# Variants of a nanobody against a DUF4259 domain-containing protein

The target is a DUF4259 domain-containing protein from Actinomycetes.

Target sequence: MGTWDFGPFDNDTAADWSGELNDAEPGRRVELIREALTAAANEDEYLDSDYACEAIAAAAVVASQLPGGPAITTSYGPDFLVQGGTIDLPDDLPELALQALARVAGEDSEWRDLWEDSFGKALRALEPIRAALEEAL

Starting nanobody, numbered sequentially along the chain: EVQLVESGGGVVQPGGSLRLSCAASGFKIINRRMAWYRQAAGIERELIASIRSVVKIEYVDSVKGRFTISRDNSENTMYLQMNSLRAEDTGLYYCARMDSKTYRVDYWGQGTLVTVSS

Predicted starting complex, target first:
Amino acid sequence: MGTWDFGPFDNDTAADWSGELNDAEPGRRVELIREALTAAANEDEYLDSDYACEAIAAAAVVASQLPGGPAITTSYGPDFLVQGGTIDLPDDLPELALQALARVAGEDSEWRDLWEDSFGKALRALEPIRAALEEAL
Amino acid sequence: EVQLVESGGGVVQPGGSLRLSCAASGFKIINRRMAWYRQAAGIERELIASIRSVVKIEYVDSVKGRFTISRDNSENTMYLQMNSLRAEDTGLYYCARMDSKTYRVDYWGQGTLVTVSS
Repeated sequence: MGTWDFGPFDNDTAADWSGELNDAEPGRRVELIREALTAAANEDEYLDSDYACEAIAAAAVVASQLPGGPAITTSYGPDFLVQGGTIDLPDDLPELALQALARVAGEDSEWRDLWEDSFGKALRALEPIRAALEEAL
Repeated sequence: EVQLVESGGGVVQPGGSLRLSCAASGFKIINRRMAWYRQAAGIERELIASIRSVVKIEYVDSVKGRFTISRDNSENTMYLQMNSLRAEDTGLYYCARMDSKTYRVDYWGQGTLVTVSS
């Protein structure tokens, strides 16, 4: 699994997930976002990095639909959002996304462990997403 | 401790239907790739369907259009709806938990027998 930068879509797992979200029927997209966030937030043991990366990508999608949230402009993000589209998301997703991000950045997380010395940079890259989600609470 | 318990097997005529269940404990199925395998007498187990998400569902060609894999995350249970059953579908059906990247099975259920006969 390749990772090339600190952004939420700068890895193969997130890019693949983005394509799946883009290609899914519009009525399935909210389910896919909620599933990705829930899988990370609800992991009681060791969180695999593929689930973590999908959850971070999903959190970035949720944040991008909030006032002041970072827009998704990378070509690795879902095409419909990169092209300026929107998605109508349930009101409980910002809190779920924050739970997922906390889990990804916490103990027993492969995503956290794989960054080693660069973990601080990875956390800072998530801060605009985290801030937008908190503002929505 | 991880456990997978299959149920729903039985005897059915060709063209009939069965629904298999796999109750999981010791982990949450939303966090894993889950699969159904089938073993006919005298041959190795074969993967027939897997599920990781609402969009990541795979089937082998011989069951596409006839079998539907699904899951209920709140009940921590995976299902296999089998329609249009044929004699060659006879065998032991196993629930499996897989590594999402390598597809290796790390836990198996005990199996539930499906017999399709006239």

Every structure here is a computed model of the two proteins together, and every outcome is a prediction rather than a measurement.

1. The first variant changes the binder's isoleucine 30 to asparagine. This CDR1 residue rests against target Glu35, Thr38 and Ala39. The variant ranks worse than the starting design, which remains the incumbent. Its placement on the target is uncertain, but a polar amide is probably a poor substitute for a hydrocarbon beside the methyl groups of Thr38 and Ala39.

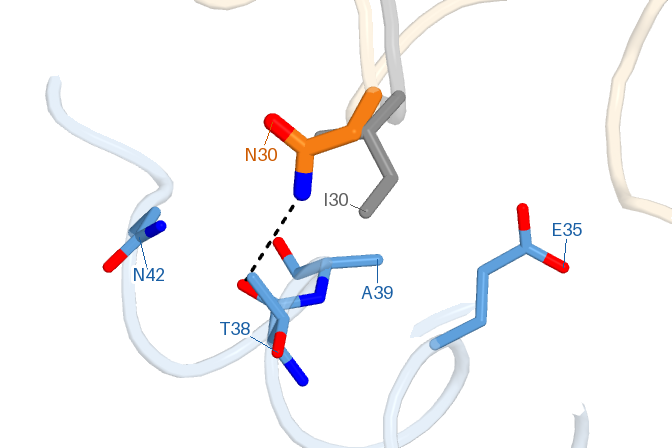
Isoleucine 30 (gray) to asparagine (orange), with target Glu35, Thr38, Ala39 and Asn42 in blue. Throughout, dashed lines are the polar contacts of just the one model drawn; the text counts only contacts that most of the models share.

2. Changing arginine 52 to asparagine replaces a CDR2 side chain that lies against target Tyr51 and forms a salt bridge with Glu54. The change is predicted to be severely damaging. No reliable binding arrangement emerges. Asparagine is short and neutral, so it presumably lacks the reach and charge to engage the glutamate.

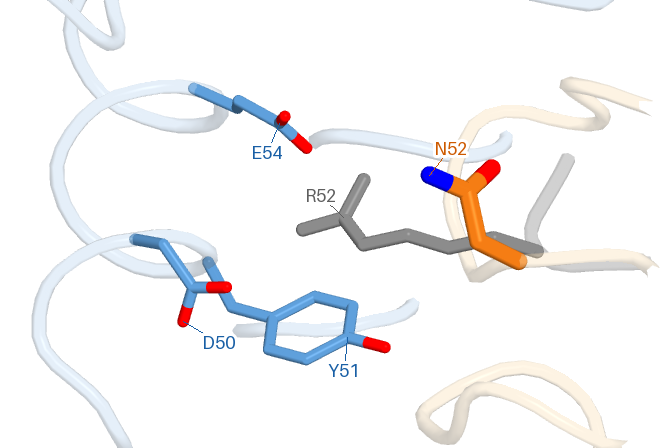
Arginine 52 to asparagine, overlaid on the incumbent's pose beside target Asp50, Tyr51 and Glu54.

3. In CDR2, Val54 touches target Leu32 and Glu35, and its backbone hydrogen-bonds to Glu35. Changing valine 54 to isoleucine is predicted to be advantageous, and this variant becomes the incumbent. Ile54 keeps the backbone bond and sits against target Glu31 and Leu32. Its extra carbon probably extends the nonpolar contact along the helix.

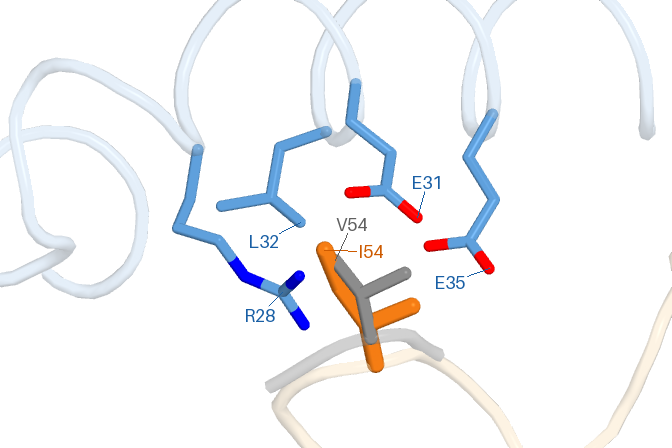
Valine 54 to isoleucine, with target Arg28, Glu31, Leu32 and Glu35.

4. The change of arginine 32 to lysine alters a CDR1 residue that forms salt bridges with target Glu43 and Glu45. The variant ranks better and is carried forward. Lys32 gives up those bridges and makes a backbone hydrogen bond to target Tyr51. Elsewhere, binder Lys28 pairs with target Asp44, binder Arg52 and Ser100 engage target Asp50, and binder Asn31 leaves target Ala39. The benefit may come from this wider resettling.

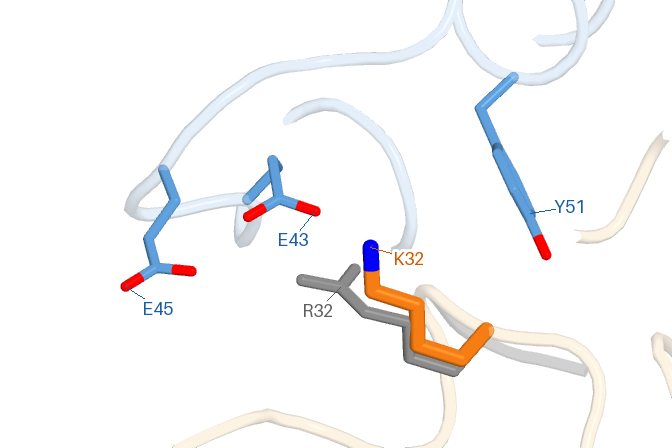
Arginine 32 to lysine, with target Glu43, Glu45 and Tyr51.

5. The neighboring CDR1 residue, Asn31, now leans on target Glu43. With the change of asparagine 31 to lysine, the design scores far below the incumbent. The model is too uncertain to assign new contacts. Although a positive charge seems suited to an acidic neighbor, lysine may be too long for this spot.

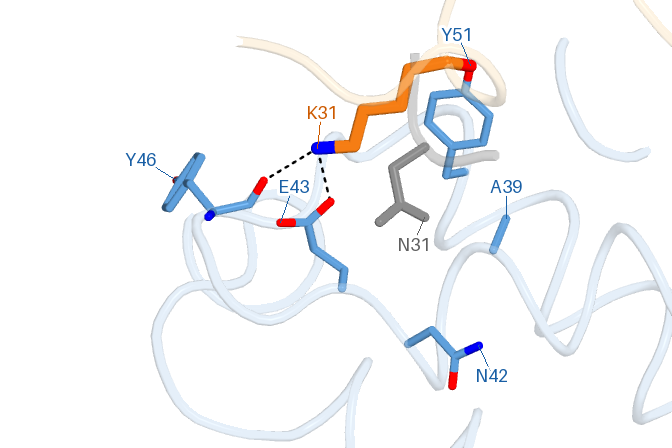
Asparagine 31 to lysine, near target Ala39, Asn42 and Glu43.

6. This variant changes lysine 56 to methionine in CDR2, where the lysine lies along target Glu20 and forms salt bridges with Glu20 and Glu54. The modelled interface deteriorates. Met56 still touches Glu20 but cannot form the bridges, which suggests that the charge matters beyond the packing of a long chain.

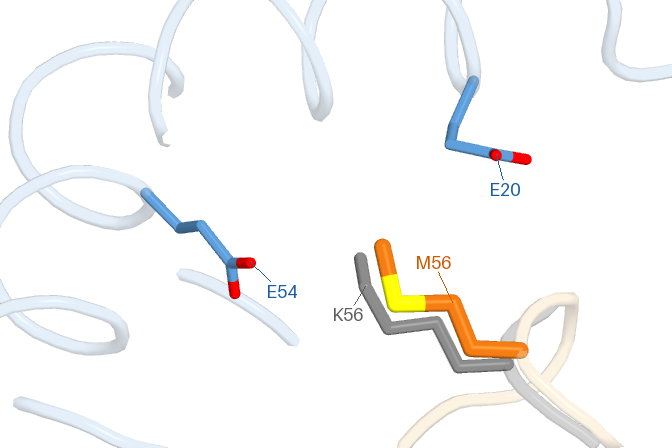
Lysine 56 to methionine, with target Glu20 and Glu54.

7. Val55, also in CDR2, contacts target Glu20 and Leu32. Changing valine 55 to isoleucine is predicted to be harmful. Ile55 touches the same residues, so the contacts do not explain the result.

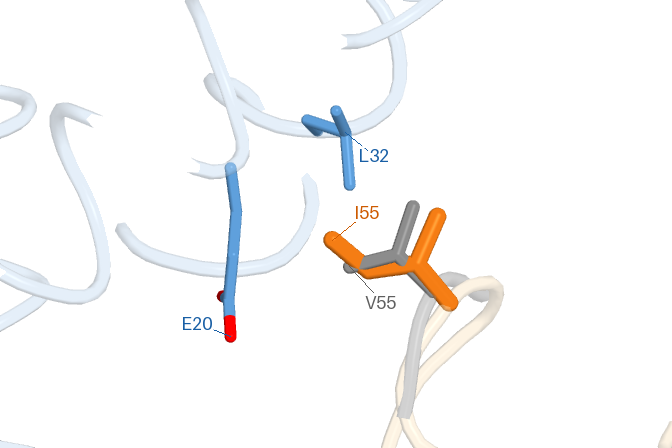
Valine 55 to isoleucine, with target Glu20 and Leu32.

8. The change of serine 53 to histidine enlarges a CDR2 residue that only grazes target Glu35. The variant ranks far worse, and its position on the target cannot be assigned with confidence. A residue with little contact may still have little room, and the ring probably crowds the interface.

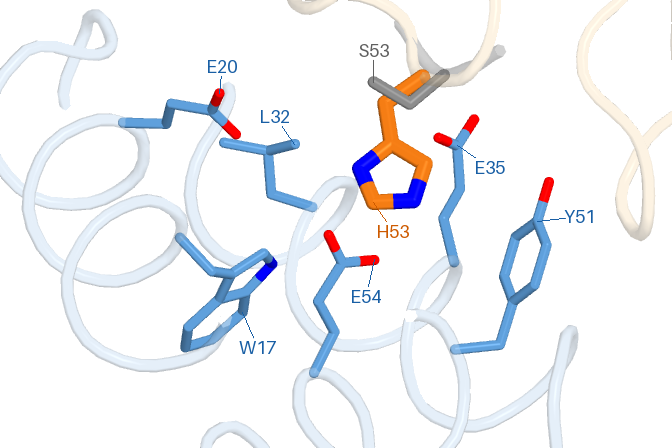
Serine 53 to histidine, near target Trp17, Glu20, Glu35 and Glu54.

9. Binder Arg52 now forms salt bridges with target Asp50 and Glu54 while resting on Tyr51. Changing arginine 52 to glycine is predicted to be very harmful. No dependable model of the complex results. Removing the side chain takes away both charge and packing surface, and may also loosen the loop.

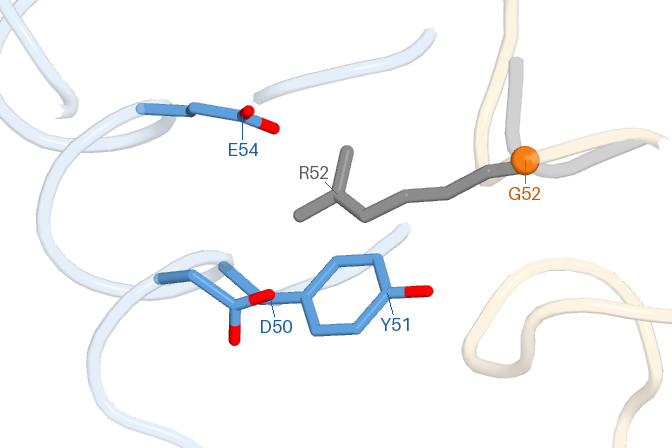
Arginine 52 to glycine, overlaid on the incumbent's pose beside target Asp50, Tyr51 and Glu54.

10. The next change is isoleucine 54 to aspartate. In the incumbent, Ile54 covers target Glu31, Leu32 and Glu35 and bonds to Glu35 through its backbone. The variant scores far below the incumbent. Its binding arrangement is unresolved, but a carboxylate would probably repel the glutamates and offer the leucine little nonpolar surface.

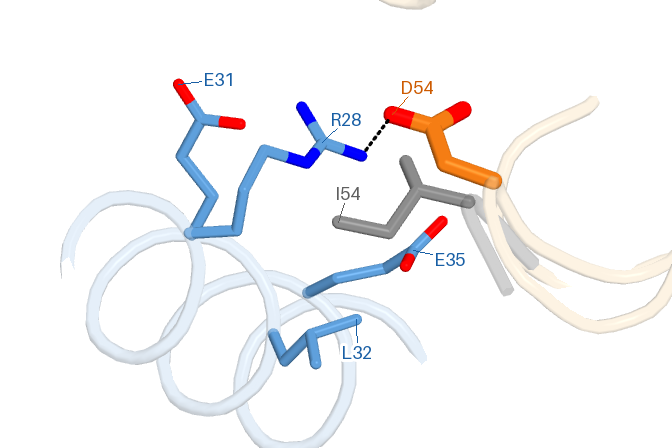
Isoleucine 54 to aspartate, with target Arg28, Glu31, Leu32 and Glu35.

11. Changing arginine 52 to methionine again replaces the binder's partner for target Asp50, Tyr51 and Glu54. The variant ranks far worse and has no trustworthy placement. Methionine retains much of arginine's length, so the loss of positive charge, shared with asparagine and glycine, is the likeliest common cause.

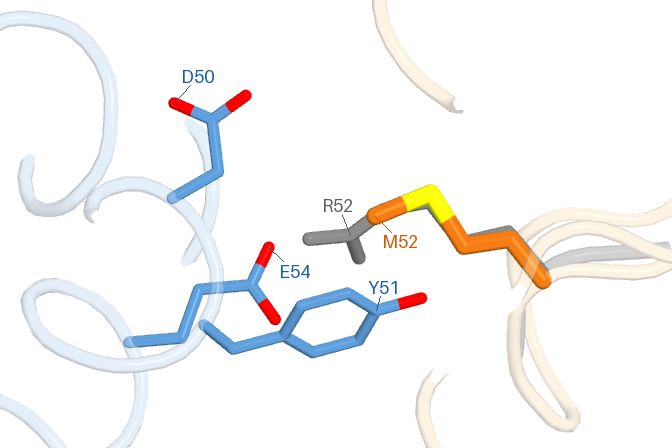
Arginine 52 to methionine, with target Asp50, Tyr51 and Glu54.

12. This variant changes asparagine 31 to threonine at the CDR1 contact with target Glu43. The modelled interface improves greatly, and the variant becomes the incumbent. Thr31 nestles against target Ala39, Asn42 and Glu43 and hydrogen-bonds to Glu43. Binder Lys32 and Arg97 gain salt bridges to target Glu45, while binder Lys28 loses its bridge to target Asp44. The backbone bond to target Tyr51 passes from binder Lys32 to Arg33. Threonine probably fits because it offers a methyl for packing and a hydroxyl for bonding in a small volume.

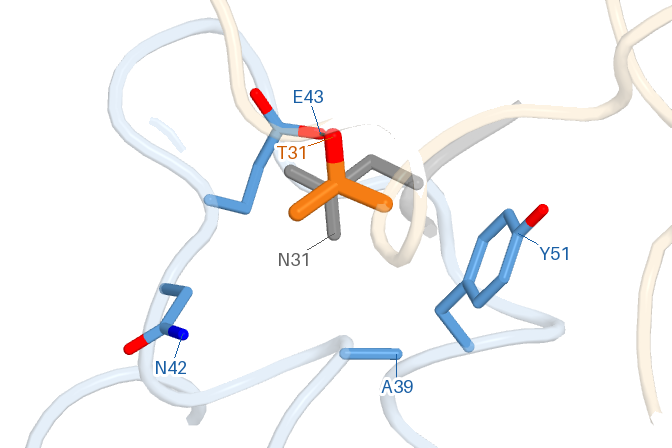
Asparagine 31 to threonine, with target Ala39, Asn42, Glu43 and Tyr51.

13. The change of threonine 31 to isoleucine keeps a branched side chain where Thr31 meets target Ala39 and Asn42 and bonds to Glu43. It is predicted to be highly damaging. Ile31 touches the same residues without the hydrogen bond. Binder Lys32 also loses its bridges to target Glu43 and Glu45, and binder Arg33 its bond to target Tyr51. Threonine's hydroxyl and smaller size therefore seem to help seat the loop.

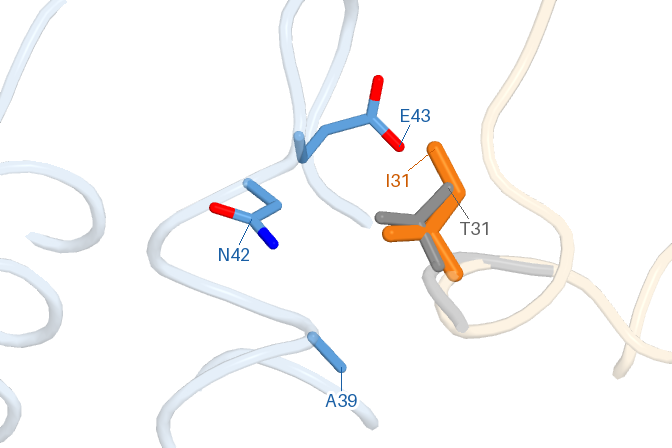
Threonine 31 to isoleucine, with target Ala39, Asn42 and Glu43.

14. In CDR1, Arg33 hydrogen-bonds to target Tyr51 through its backbone. Changing arginine 33 to lysine is predicted to be tolerated, with no clear gain, so the incumbent stays. Lys33 preserves the bond, and binder Ser100 adds one to target Asp48. A backbone contact is plausibly indifferent to so similar a side chain.

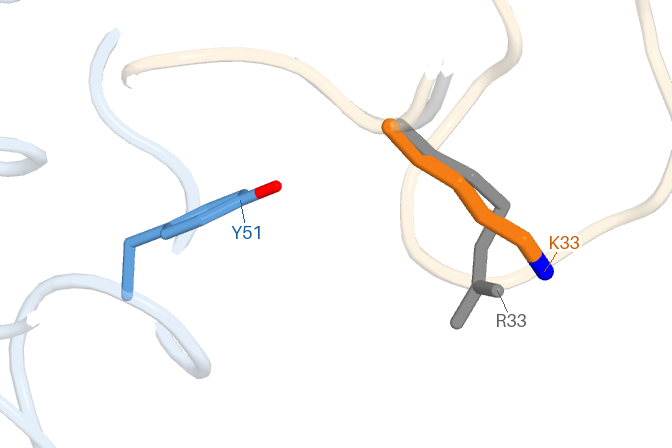
Arginine 33 to lysine, with target Tyr51.

15. Changing serine 53 to arginine puts a positive charge where the serine lightly brushes target Glu35. The variant ranks far worse. Arg53 forms salt bridges with target Glu20 and Glu54 and presses on Glu35, and binder Ser100 bonds to target Asp48, but binder Lys56 loses its bridge to Glu54. As with histidine, bulk is a likely problem, perhaps compounded by competition with Lys56.

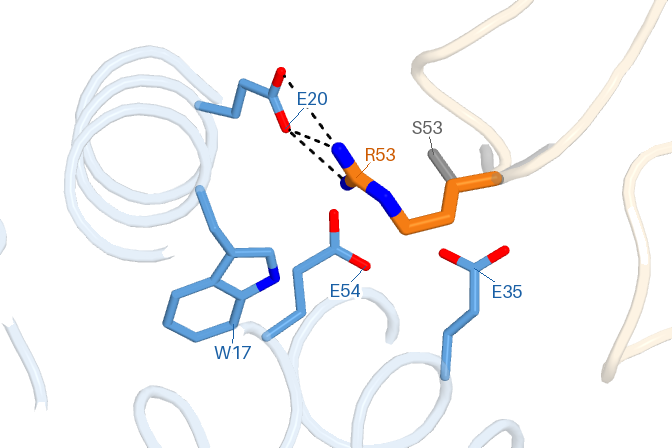
Serine 53 to arginine, with target Trp17, Glu20, Glu35 and Glu54.

16. The change of isoleucine 54 to histidine places a ring at the binder's contact with target Glu31, Leu32 and Glu35. The modelled interface deteriorates sharply. His54 keeps these contacts and adds a hydrogen bond to Glu35. However, binder Arg71, in the framework, loses its salt bridge to that glutamate, and binder Val55 parts from target Glu20. Taken with aspartate, this suggests that an aliphatic side chain suits the position better than a polar one.

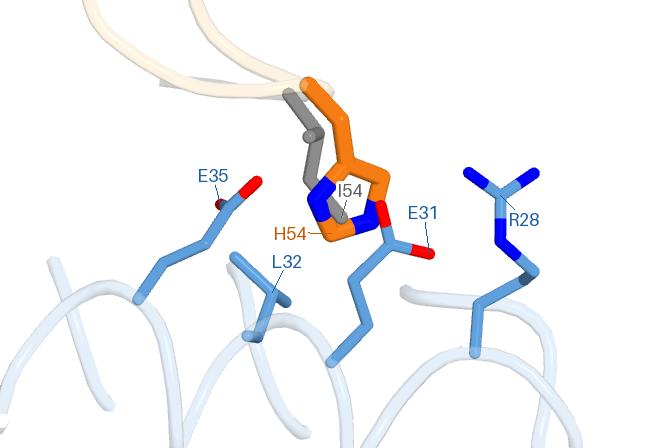
Isoleucine 54 to histidine, with target Arg28, Glu31, Leu32 and Glu35.

17. In CDR3, Lys101 hydrogen-bonds to target Ser49, touches Asp50 and forms a salt bridge with Glu110. Changing lysine 101 to arginine is predicted to be harmless but brings no clear advantage, and the incumbent is retained. Arg101 keeps the Asp50 and Glu110 contacts and trades the Ser49 bond for packing and a salt bridge with target Asp48. The gains and losses appear to cancel.

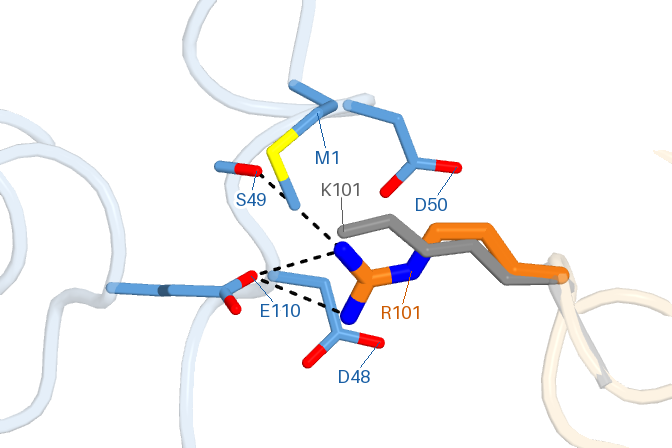
Lysine 101 to arginine, near target Asp48, Ser49, Asp50 and Glu110.

The best design overall carries valine 54 to isoleucine, arginine 32 to lysine and asparagine 31 to threonine. It ranks far better than the start, and its interface is predicted with confidence.

Final sequence: EVQLVESGGGVVQPGGSLRLSCAASGFKIITKRMAWYRQAAGIERELIASIRSIVKIEYVDSVKGRFTISRDNSENTMYLQMNSLRAEDTGLYYCARMDSKTYRVDYWGQGTLVTVSS

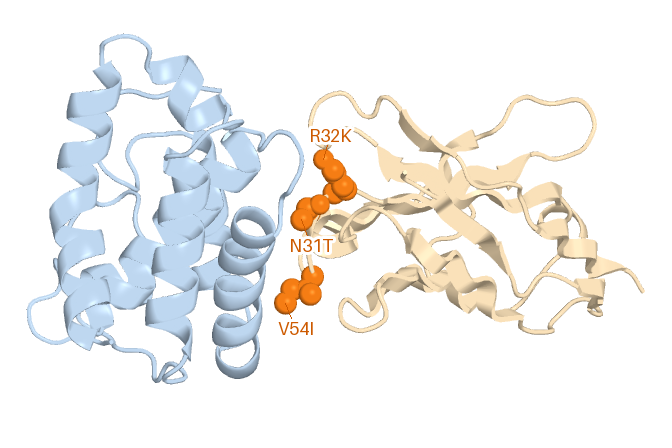
The final complex, with the target pale blue, the binder pale orange and the side chains that differ from the start as orange spheres.

Against this acidic surface, the predictions favor positive charge at particular binder positions. Arg52 pairs with target Asp50 and Glu54, Lys56 with target Glu20 and Glu54, and Lys32 with target Glu43 and Glu45. Binder Arg71, Arg97 and Lys101 add bridges to target Glu35, Glu45 and Glu110, respectively. Either lysine or arginine serves at positions 33 and 101.

Among these charges, the models prefer aliphatic packing from binder Ile30, Ile54 and Val55, a compact hydrogen-bonding threonine at 31, and a small serine at 53. They disfavor neutral replacements at 52 or 56, larger side chains at 31, 53 or 55, and polar ones at 30 or 54. Even a new salt bridge or hydrogen bond can accompany weaker predicted binding when neighboring residues lose their own contacts.